# Mutating a minibinder against a DUF192 protein

The target is a DUF192 domain-containing protein from Cyanophyceae.

Target sequence: MTAQAKISGQVINLQVPKTPEQHASGLMYRTELADDQGMLFSFDPPRQVNFWMKNCKISLDMIFLQSDVVQAIAVDVPPCVADPCPMYGSGVPVDQVIEIRGGRTKELGLKVGDRIIIRNENSIIYRG

Starting binder: MAPLIPEVVPREDLRARVQELLDRGIEAQVVVEDRDGEPVNFWVAEGLTDEDLAEIYGDYDEEDYTVVLYRQEEQ

The predicted pose of the binder on its target:
């Protein structure tokens, strides 16, 4: 399953984990992530969430959202190289988290308080 | 990166809960948080020793600190 977010005029294509195993793995072991690629985690009901960088190979940015509004941004979060791994939290309840390549949110000029609309690819268009 | 689910654990239940998660292959960290919810110490749940447990029980009064398991999403 995929989704799209438009951030500062750029379309970011998001993978959406479907299974608990995919959710638990996230972007672990990835050695690259293109400028227009990311991952989307959704939480219903909204809750405070924490993430870790265990088994990640690249730095990532995390965008924490509630009702389409950016609540927090973790910028350029490094891979975890030794146990126990640090955690990176929203600090407030959120309903979605976007992960993209480390540093990308600064390139895009994203700020806390900005609005990001996410659309599921499967619900967008049918020809006919 | 991957999400961790917080689970507040009474101290008398901590060893048993950690063992249950390990038996199911679910990774976790044991975190001691202060009254403000700030982490002040943490351990990998796998390999948690009796000495670690003694520190958690003895050095962190229940009035001032909370033990939270931050675990992977269950299967």
């Amino acid at each position: 399953m995929t989704a799209q977010a438009k951030i500062s005029g750029q379309v970011i294509n998001l993978q959406v984990p479907k299974t608990p195993e995919q959710h638990a793995s996230g972007l672990m072991y990835r050695t690259e992530l293109a400028d227009d690629q990311g991952m989307l985690f959704s939480f219903d009901p909204p809750r405070q969430v924490n993430f870790w960088m265990k088994n990640c190979k690249i730095s990532l940015d995390m965008i924490f959202l509630q009702s389409d509004v950016v609540q927090a941004i973790a910028v350029d979060v490094p891979p975890c190289v030794a146990d126990p791994c640090p955690m990176y939290g929203s600090g407030v309840p959120v309903d979605q988290v976007i992960e993209i390549r480390g540093g990308r949110t600064k390139e895009l000029g994203l700020k806390v308080g900005d609005r990001i609309i996410i659309r599921n690819e499967n619900s967008i268009i049918y020809r006919g | 990166m991957a999400p961790l689910i917080p689970e507040v654990v009474p101290r008398e239940d901590l060893r048993a809960r950690v063992q249950e998660l390990l038996d199911r292959g679910i990774e976790a960290q044991v975190v001691v948080e202060d009254r403000d919810g700030e982490p002040v110490n943490f351990w990998v749940a796998e390999g948690l020793t009796d000495e670690d447990l003694a520190e958690i029980y003895g050095d962190y009064d229940e009035e001032d600190y909370t033990v939270v398991l931050y675990r992977q999403e269950e299967q």

None of these binders has been made or tested, so all structures and outcomes are computed predictions.

## Candidate 1: Val44 to Ser

Does mutating binder Val44 to Ser leave binding better or worse than in the template, the best design so far?

Prediction: Better. Both side chains sit on the binder's third strand against target Asp83 and Pro84. A small hydroxyl group may suit the charged aspartate better than valine's methyl groups do. Ser44 joins the template.

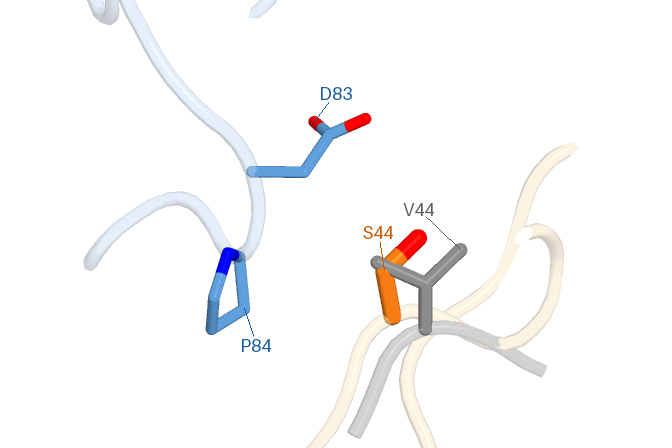
Val44 to Ser, with the old side chain gray, the new one orange, and target Asp83 and Pro84 blue. Here and below, any dashes link polar atoms that lie close in one sampled model; the description keeps to bonds found in a majority of the models.

## Candidate 2: Phe42 to Leu

Does mutating binder Phe42 to Leu improve, impair or maintain binding?

Prediction: It likely improves binding. Leucine keeps this third-strand position against target Pro84, and binder Val31 gains contact with target Met87. Leucine's shape may let the sheet settle closer. Leu42 is carried forward.

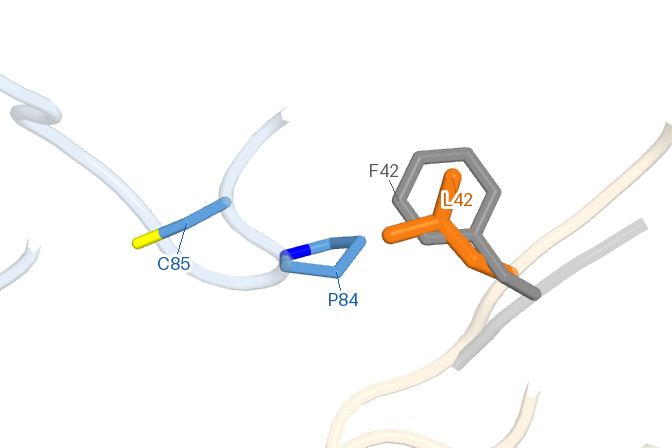
Phe42 to Leu beside target Pro84 and Cys85.

## Candidate 3: Leu4 to Ser, Gln75 to His

Is binding diminished when binder Leu4 becomes Ser and Gln75 becomes His?

Prediction: Yes, greatly, and the binder cannot be placed reliably. In the template, Leu4 lies against target Trp52 and Met87 and shares a backbone hydrogen bond with Asn50, while the binder's terminal Gln75 only grazes the target. Losing leucine's hydrophobic bulk is the likelier cause, though neither mutation is tried alone.

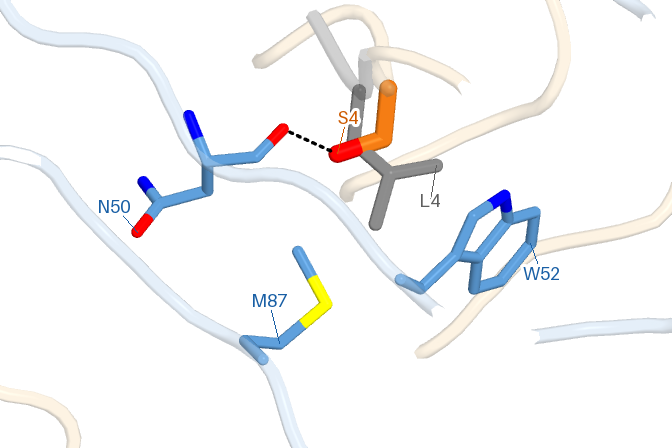
Leu4 to Ser near target Asn50, Trp52 and Met87.

## Candidate 4: Met1 to Lys

Where does a binder carrying Met1 to Lys land relative to the template?

Prediction: On par, so Met1 stays. Methionine nestles among target Phe51, Met53, Leu60 and Met62. Lysine instead lies against target Met28, Met53 and Cys56, adding hydrogen bonds to the backbones of Ala24, Trp52 and Lys54. These polar gains may offset the lost hydrophobic packing.

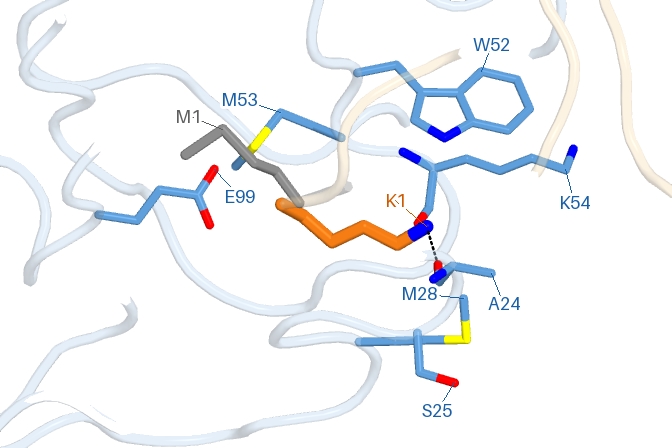
Met1 to Lys among target Ala24, Met28, Trp52, Met53 and Lys54.

## Candidate 5: Ser44 to Val

Is binding better or worse after returning binder Ser44 to Val?

Prediction: Much worse. Serine now touches only target Asp83, while valine also reaches Pro84, so extra contact is no guarantee of improvement. As in the first candidate, the aspartate seems to prefer a polar neighbor. Ser44 stays.

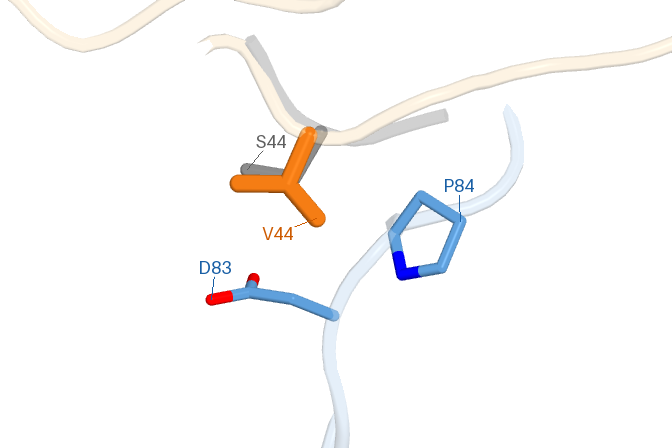
Ser44 to Val beside target Asp83 and Pro84.

## Candidate 6: Ala2 to Gly

Would you expect binder Ala2 to Gly to improve, impair or maintain binding?

Prediction: It likely maintains binding. Alanine, in the N-terminal loop, touches target Ala24 and pairs with the backbone of Trp52. Glycine makes only glancing contacts, and binder Met1 shifts from target Phe51, Leu60 and Met62 toward Met28 and Cys56. The contacts do not explain why this costs so little. The template is unchanged.

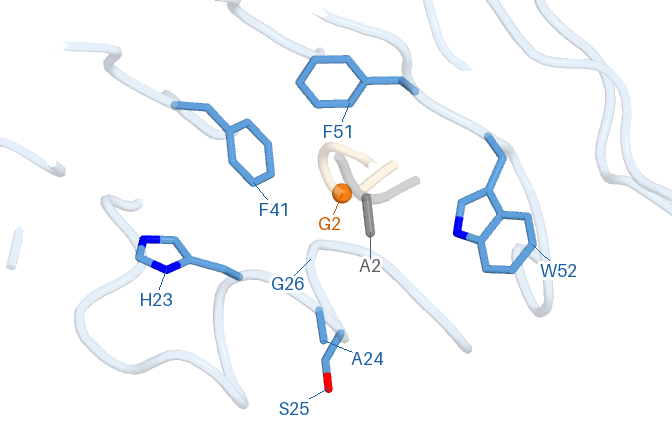
Ala2 to Gly near target His23, Ala24 and Trp52.

## Candidate 7: Met1 to Lys, Ala2 to Gly

Is binding diminished when the binder combines Met1 to Lys with Ala2 to Gly?

Prediction: No, it is enhanced. Lys1 rests against target Met28, Trp52 and Lys54 and takes over the backbone hydrogen bond to Trp52, while Gly2 bonds to the backbone of target Ala24. Binder Ile5 gains target Arg47, although binder Val31 leaves target Met87.

Each mutation is neutral alone, so the gain belongs to the pair. Glycine's flexibility may let the loop adopt a shape that suits lysine. Both enter the template.

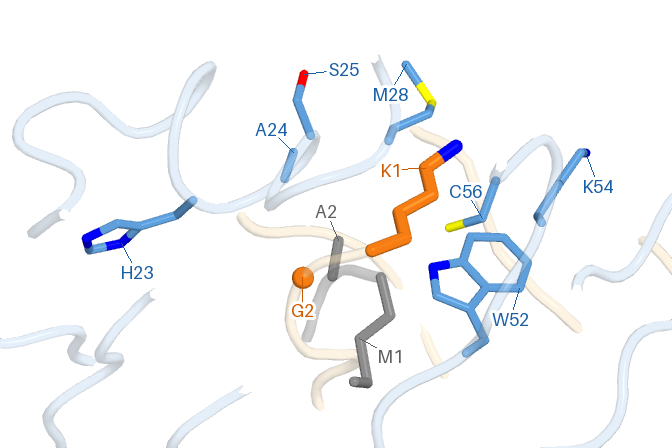
Met1 to Lys and Ala2 to Gly with target Ala24, Met28, Trp52 and Lys54.

## Candidate 8: Pro3 to Lys

Where does mutating Pro3 to Lys put the binder relative to the template?

Prediction: Far below it, with no dependable bound structure. Proline fits against a cluster of target rings: His23, Phe41, Phe43 and Phe51. A flexible, charged lysine probably suits this largely nonpolar patch poorly, and it gives up proline's restraint on the loop.

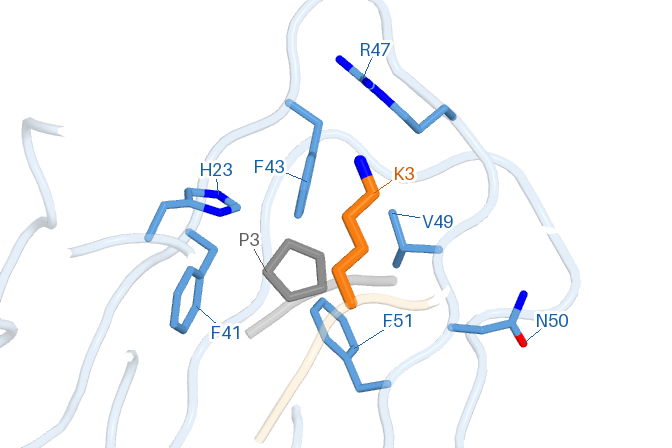
Pro3 to Lys among target His23, Phe41, Phe43 and Phe51.

## Candidate 9: Gly2 to Tyr, Gln72 to Ser

With Gly2 to Tyr and Gln72 to Ser, does the binder hold the target better or worse than the template does?

Prediction: Much worse. Tyrosine touches target His23 and Ala24 but lacks glycine's backbone hydrogen bond, and binder Glu27 loses its salt bridge to target Lys54. Ser72, in the binder's tail, makes no lasting contact. Bulk at position 2 may displace the loop, though the two effects cannot be separated.

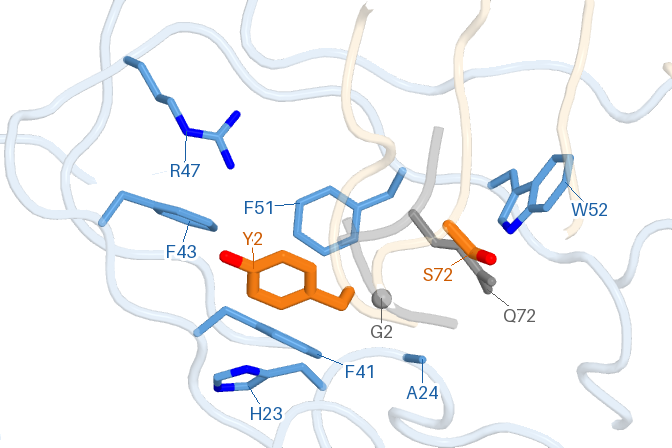
Gly2 to Tyr and Gln72 to Ser near target His23, Ala24 and Trp52.

## Candidate 10: Pro3 to Phe, Ala28 to Leu

Do binder mutations Pro3 to Phe and Ala28 to Leu improve, impair or maintain binding?

Prediction: They likely maintain it. Phenylalanine keeps proline's aromatic partners and adds target Tyr126, suggesting that another ring can fit here. Leu28, on the binder's second strand, merely brushes target Trp52. Binder Glu27 loses its salt bridge, perhaps canceling any gain. Neither mutation is kept.

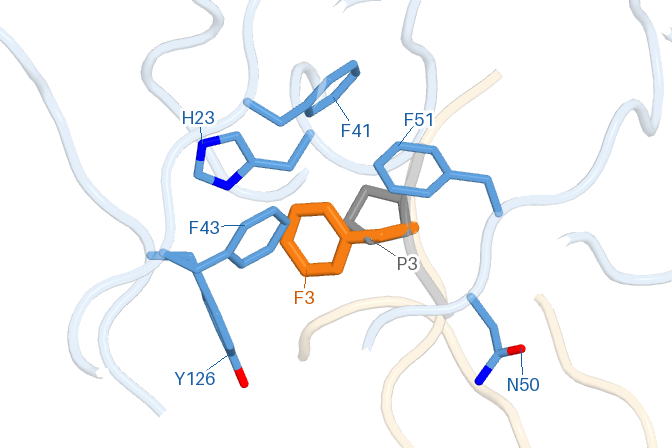
Pro3 to Phe with target His23, Phe41, Phe43, Phe51 and Tyr126.

## Candidate 11: Gly2 to Leu, Gln72 to Met

Is binding diminished when binder Gly2 becomes Leu and Gln72 becomes Met?

Prediction: Yes, sharply. Like tyrosine, leucine meets target His23 and Ala24 without the backbone hydrogen bond. Met72 reaches target Trp52, but binder Lys1 loses its packing against target Trp52 and Lys54. Crowding at position 2 again seems plausible, although position 72 changes both times.

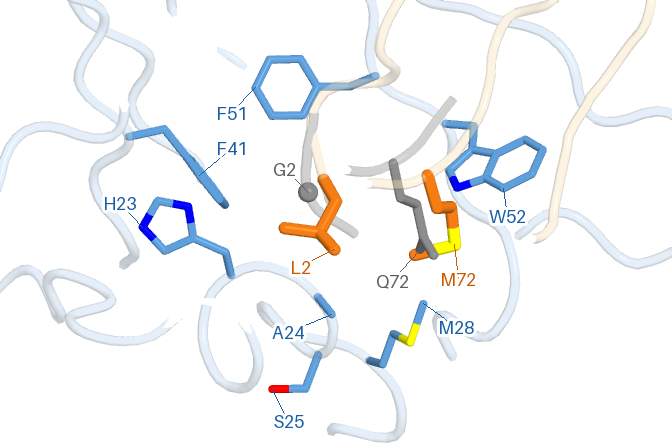
Gly2 to Leu and Gln72 to Met near target His23, Ala24 and Trp52.

## Candidate 12: Pro3 to Gln

Where does a binder with Pro3 to Gln stand against the template?

Prediction: Far below it. Glutamine hydrogen-bonds to target Arg47 and still touches Phe51, but leaves His23, Phe41 and Phe43. Binder Lys1 also moves, losing its backbone bond to target Trp52. The new polar contact apparently cannot replace a well-seated ring.

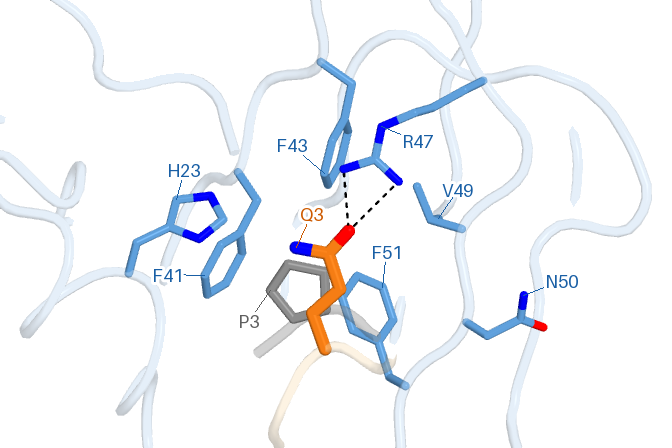
Pro3 to Gln among target Phe41, Phe43, Arg47 and Phe51.

## Candidate 13: Lys1 to Met, Leu4 to His

Does the binder fare better or worse with Lys1 to Met and Leu4 to His?

Prediction: Much worse, and no trustworthy complex emerges. Methionine beside Gly2 is tolerated in candidate 6, which differs from this binder only at position 4. That points to histidine, probably a poor polar substitute for leucine against target Trp52 and Met87.

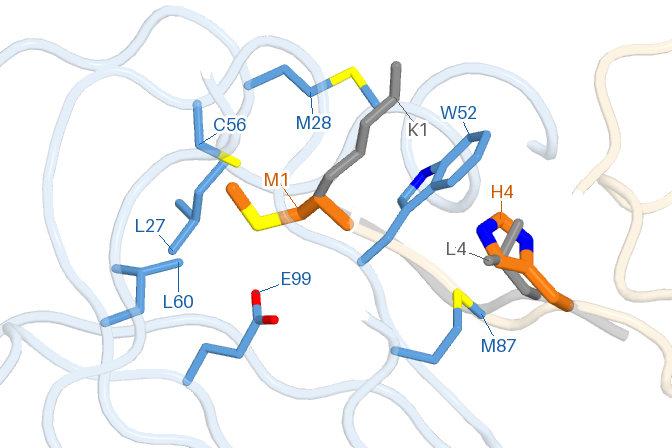
Lys1 to Met and Leu4 to His with target Met28, Trp52 and Met87.

## Candidate 14: Leu42 to Trp

Should binder Leu42 to Trp improve, impair or maintain binding?

Prediction: It likely maintains binding, and Leu42 stays. Tryptophan keeps the contact with target Pro84, which binder Gln29 now also touches. Since this large ring is tolerated, size alone seems not to explain leucine's earlier advantage over phenylalanine.

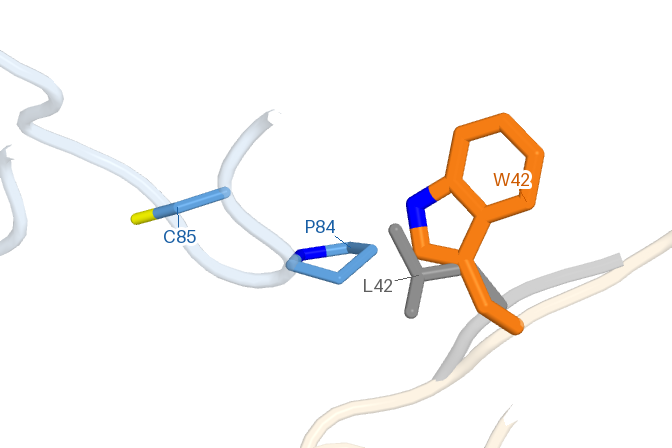
Leu42 to Trp beside target Pro84 and Cys85.

## Candidate 15: Glu27 to Arg, Leu42 to Ile

Is binding diminished by binder mutations Glu27 to Arg and Leu42 to Ile?

Prediction: Yes, severely, leaving the binder's placement uncertain. In the template, loop residue Glu27 lies against target Trp52 and forms a salt bridge with Lys54. Arginine would put like charges together there, a plausible cause, but isoleucine's different branching beside target Pro84 may contribute.

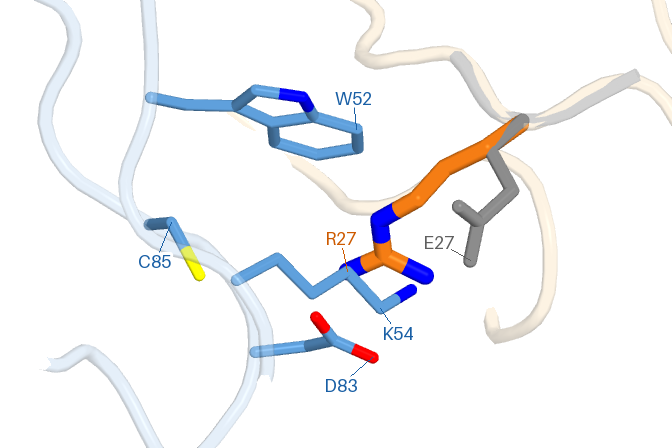
Glu27 to Arg, overlaid on the template's pose, near target Trp52 and Lys54.

## Candidate 16: Gln75 to Glu

Where does Gln75 to Glu leave the binder relative to the template?

Prediction: On par. Either side chain at the binder's C-terminus only skims target Pro20, so the added charge probably has little to act on. Gln75 stays.

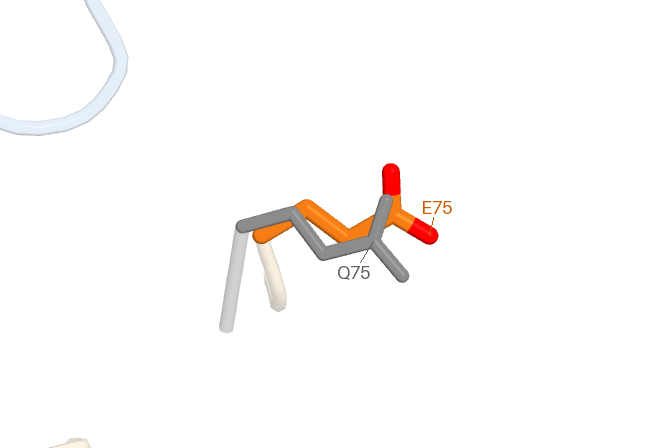
Gln75 to Glu, with no target residue close enough to draw.

## Candidate 17: Pro3 to Met, Gln72 to Ile

Is binding better or worse when binder Pro3 becomes Met and Gln72 becomes Ile?

Prediction: Much worse. Methionine touches target Phe43, Val49 and Phe51 but misses His23 and Phe41. Ile72 settles against target Trp52, while binder Lys1 loses its hold there. Hydrophobicity alone may not suffice at position 3, though either mutation could be responsible.

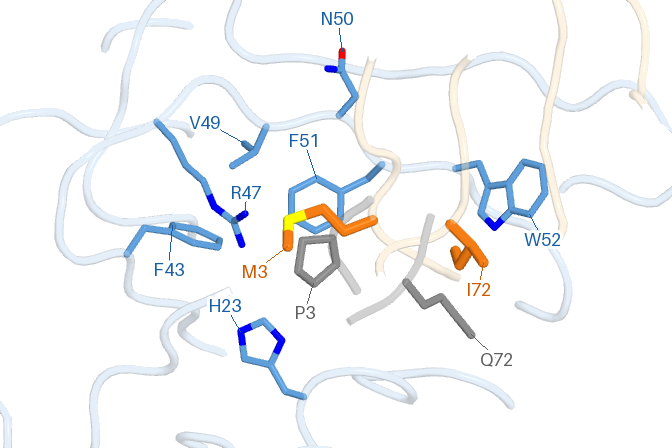
Pro3 to Met and Gln72 to Ile near target Phe43, Val49, Phe51 and Trp52.

## Candidate 18: Glu27 to Asp

Does binder Glu27 to Asp improve, impair or maintain binding?

Prediction: It likely impairs binding. Aspartate keeps the charge and still touches target Trp52 and Lys54, but the salt bridge disappears, presumably because the side chain is one carbon shorter. Glu27 stays.

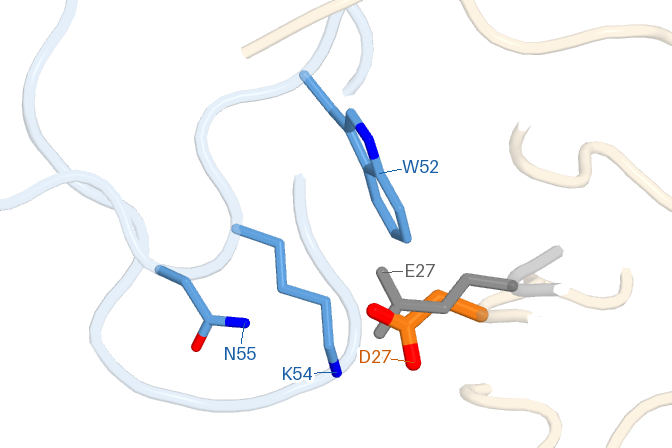
Glu27 to Asp beside target Trp52, Lys54 and Asn55.

## What the predictions favor

The best design is candidate 7, which carries Met1 to Lys, Ala2 to Gly, Phe42 to Leu and Val44 to Ser. It is predicted to bind far better than the start, with a confidently modelled interface.

Final binder: KGPLIPEVVPREDLRARVQELLDRGIEAQVVVEDRDGEPVNLWSAEGLTDEDLAEIYGDYDEEDYTVVLYRQEEQ

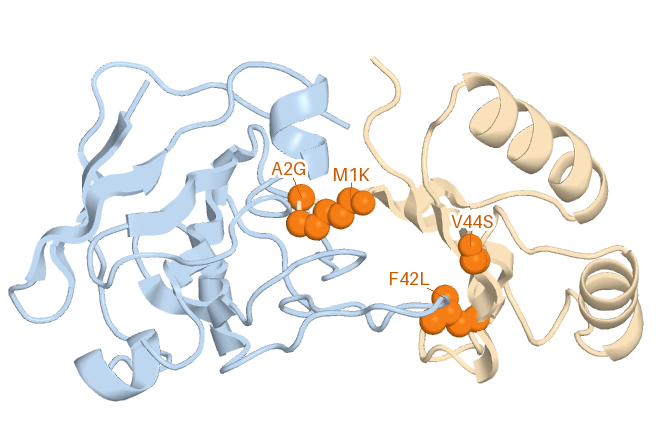
The final complex, with the target pale blue, the binder pale orange and the mutated side chains as orange spheres.

The predictions favor an N-terminal binder loop that hydrogen-bonds to the target backbone at Ala24, Asn50 and Trp52. That loop does best with Lys1 and Gly2 together, a nonpolar ring such as Pro3 against the target's aromatic cluster, and hydrophobic Leu4 against target Trp52 and Met87.

Elsewhere on the binder, they favor Glu27 for its charge and reach toward target Lys54, leucine or tryptophan at 42 against target Pro84, and small, polar Ser44 beside target Asp83. Binder Gln29 and Tyr70 also line the interface, but their preferences are untested.

The predictions argue against polar replacements at binder positions 3 and 4, valine at 44 and a shorter acid at 27. Less certainly, since the evidence comes from paired mutations, they also discourage bulk at position 2 and positive charge at 27.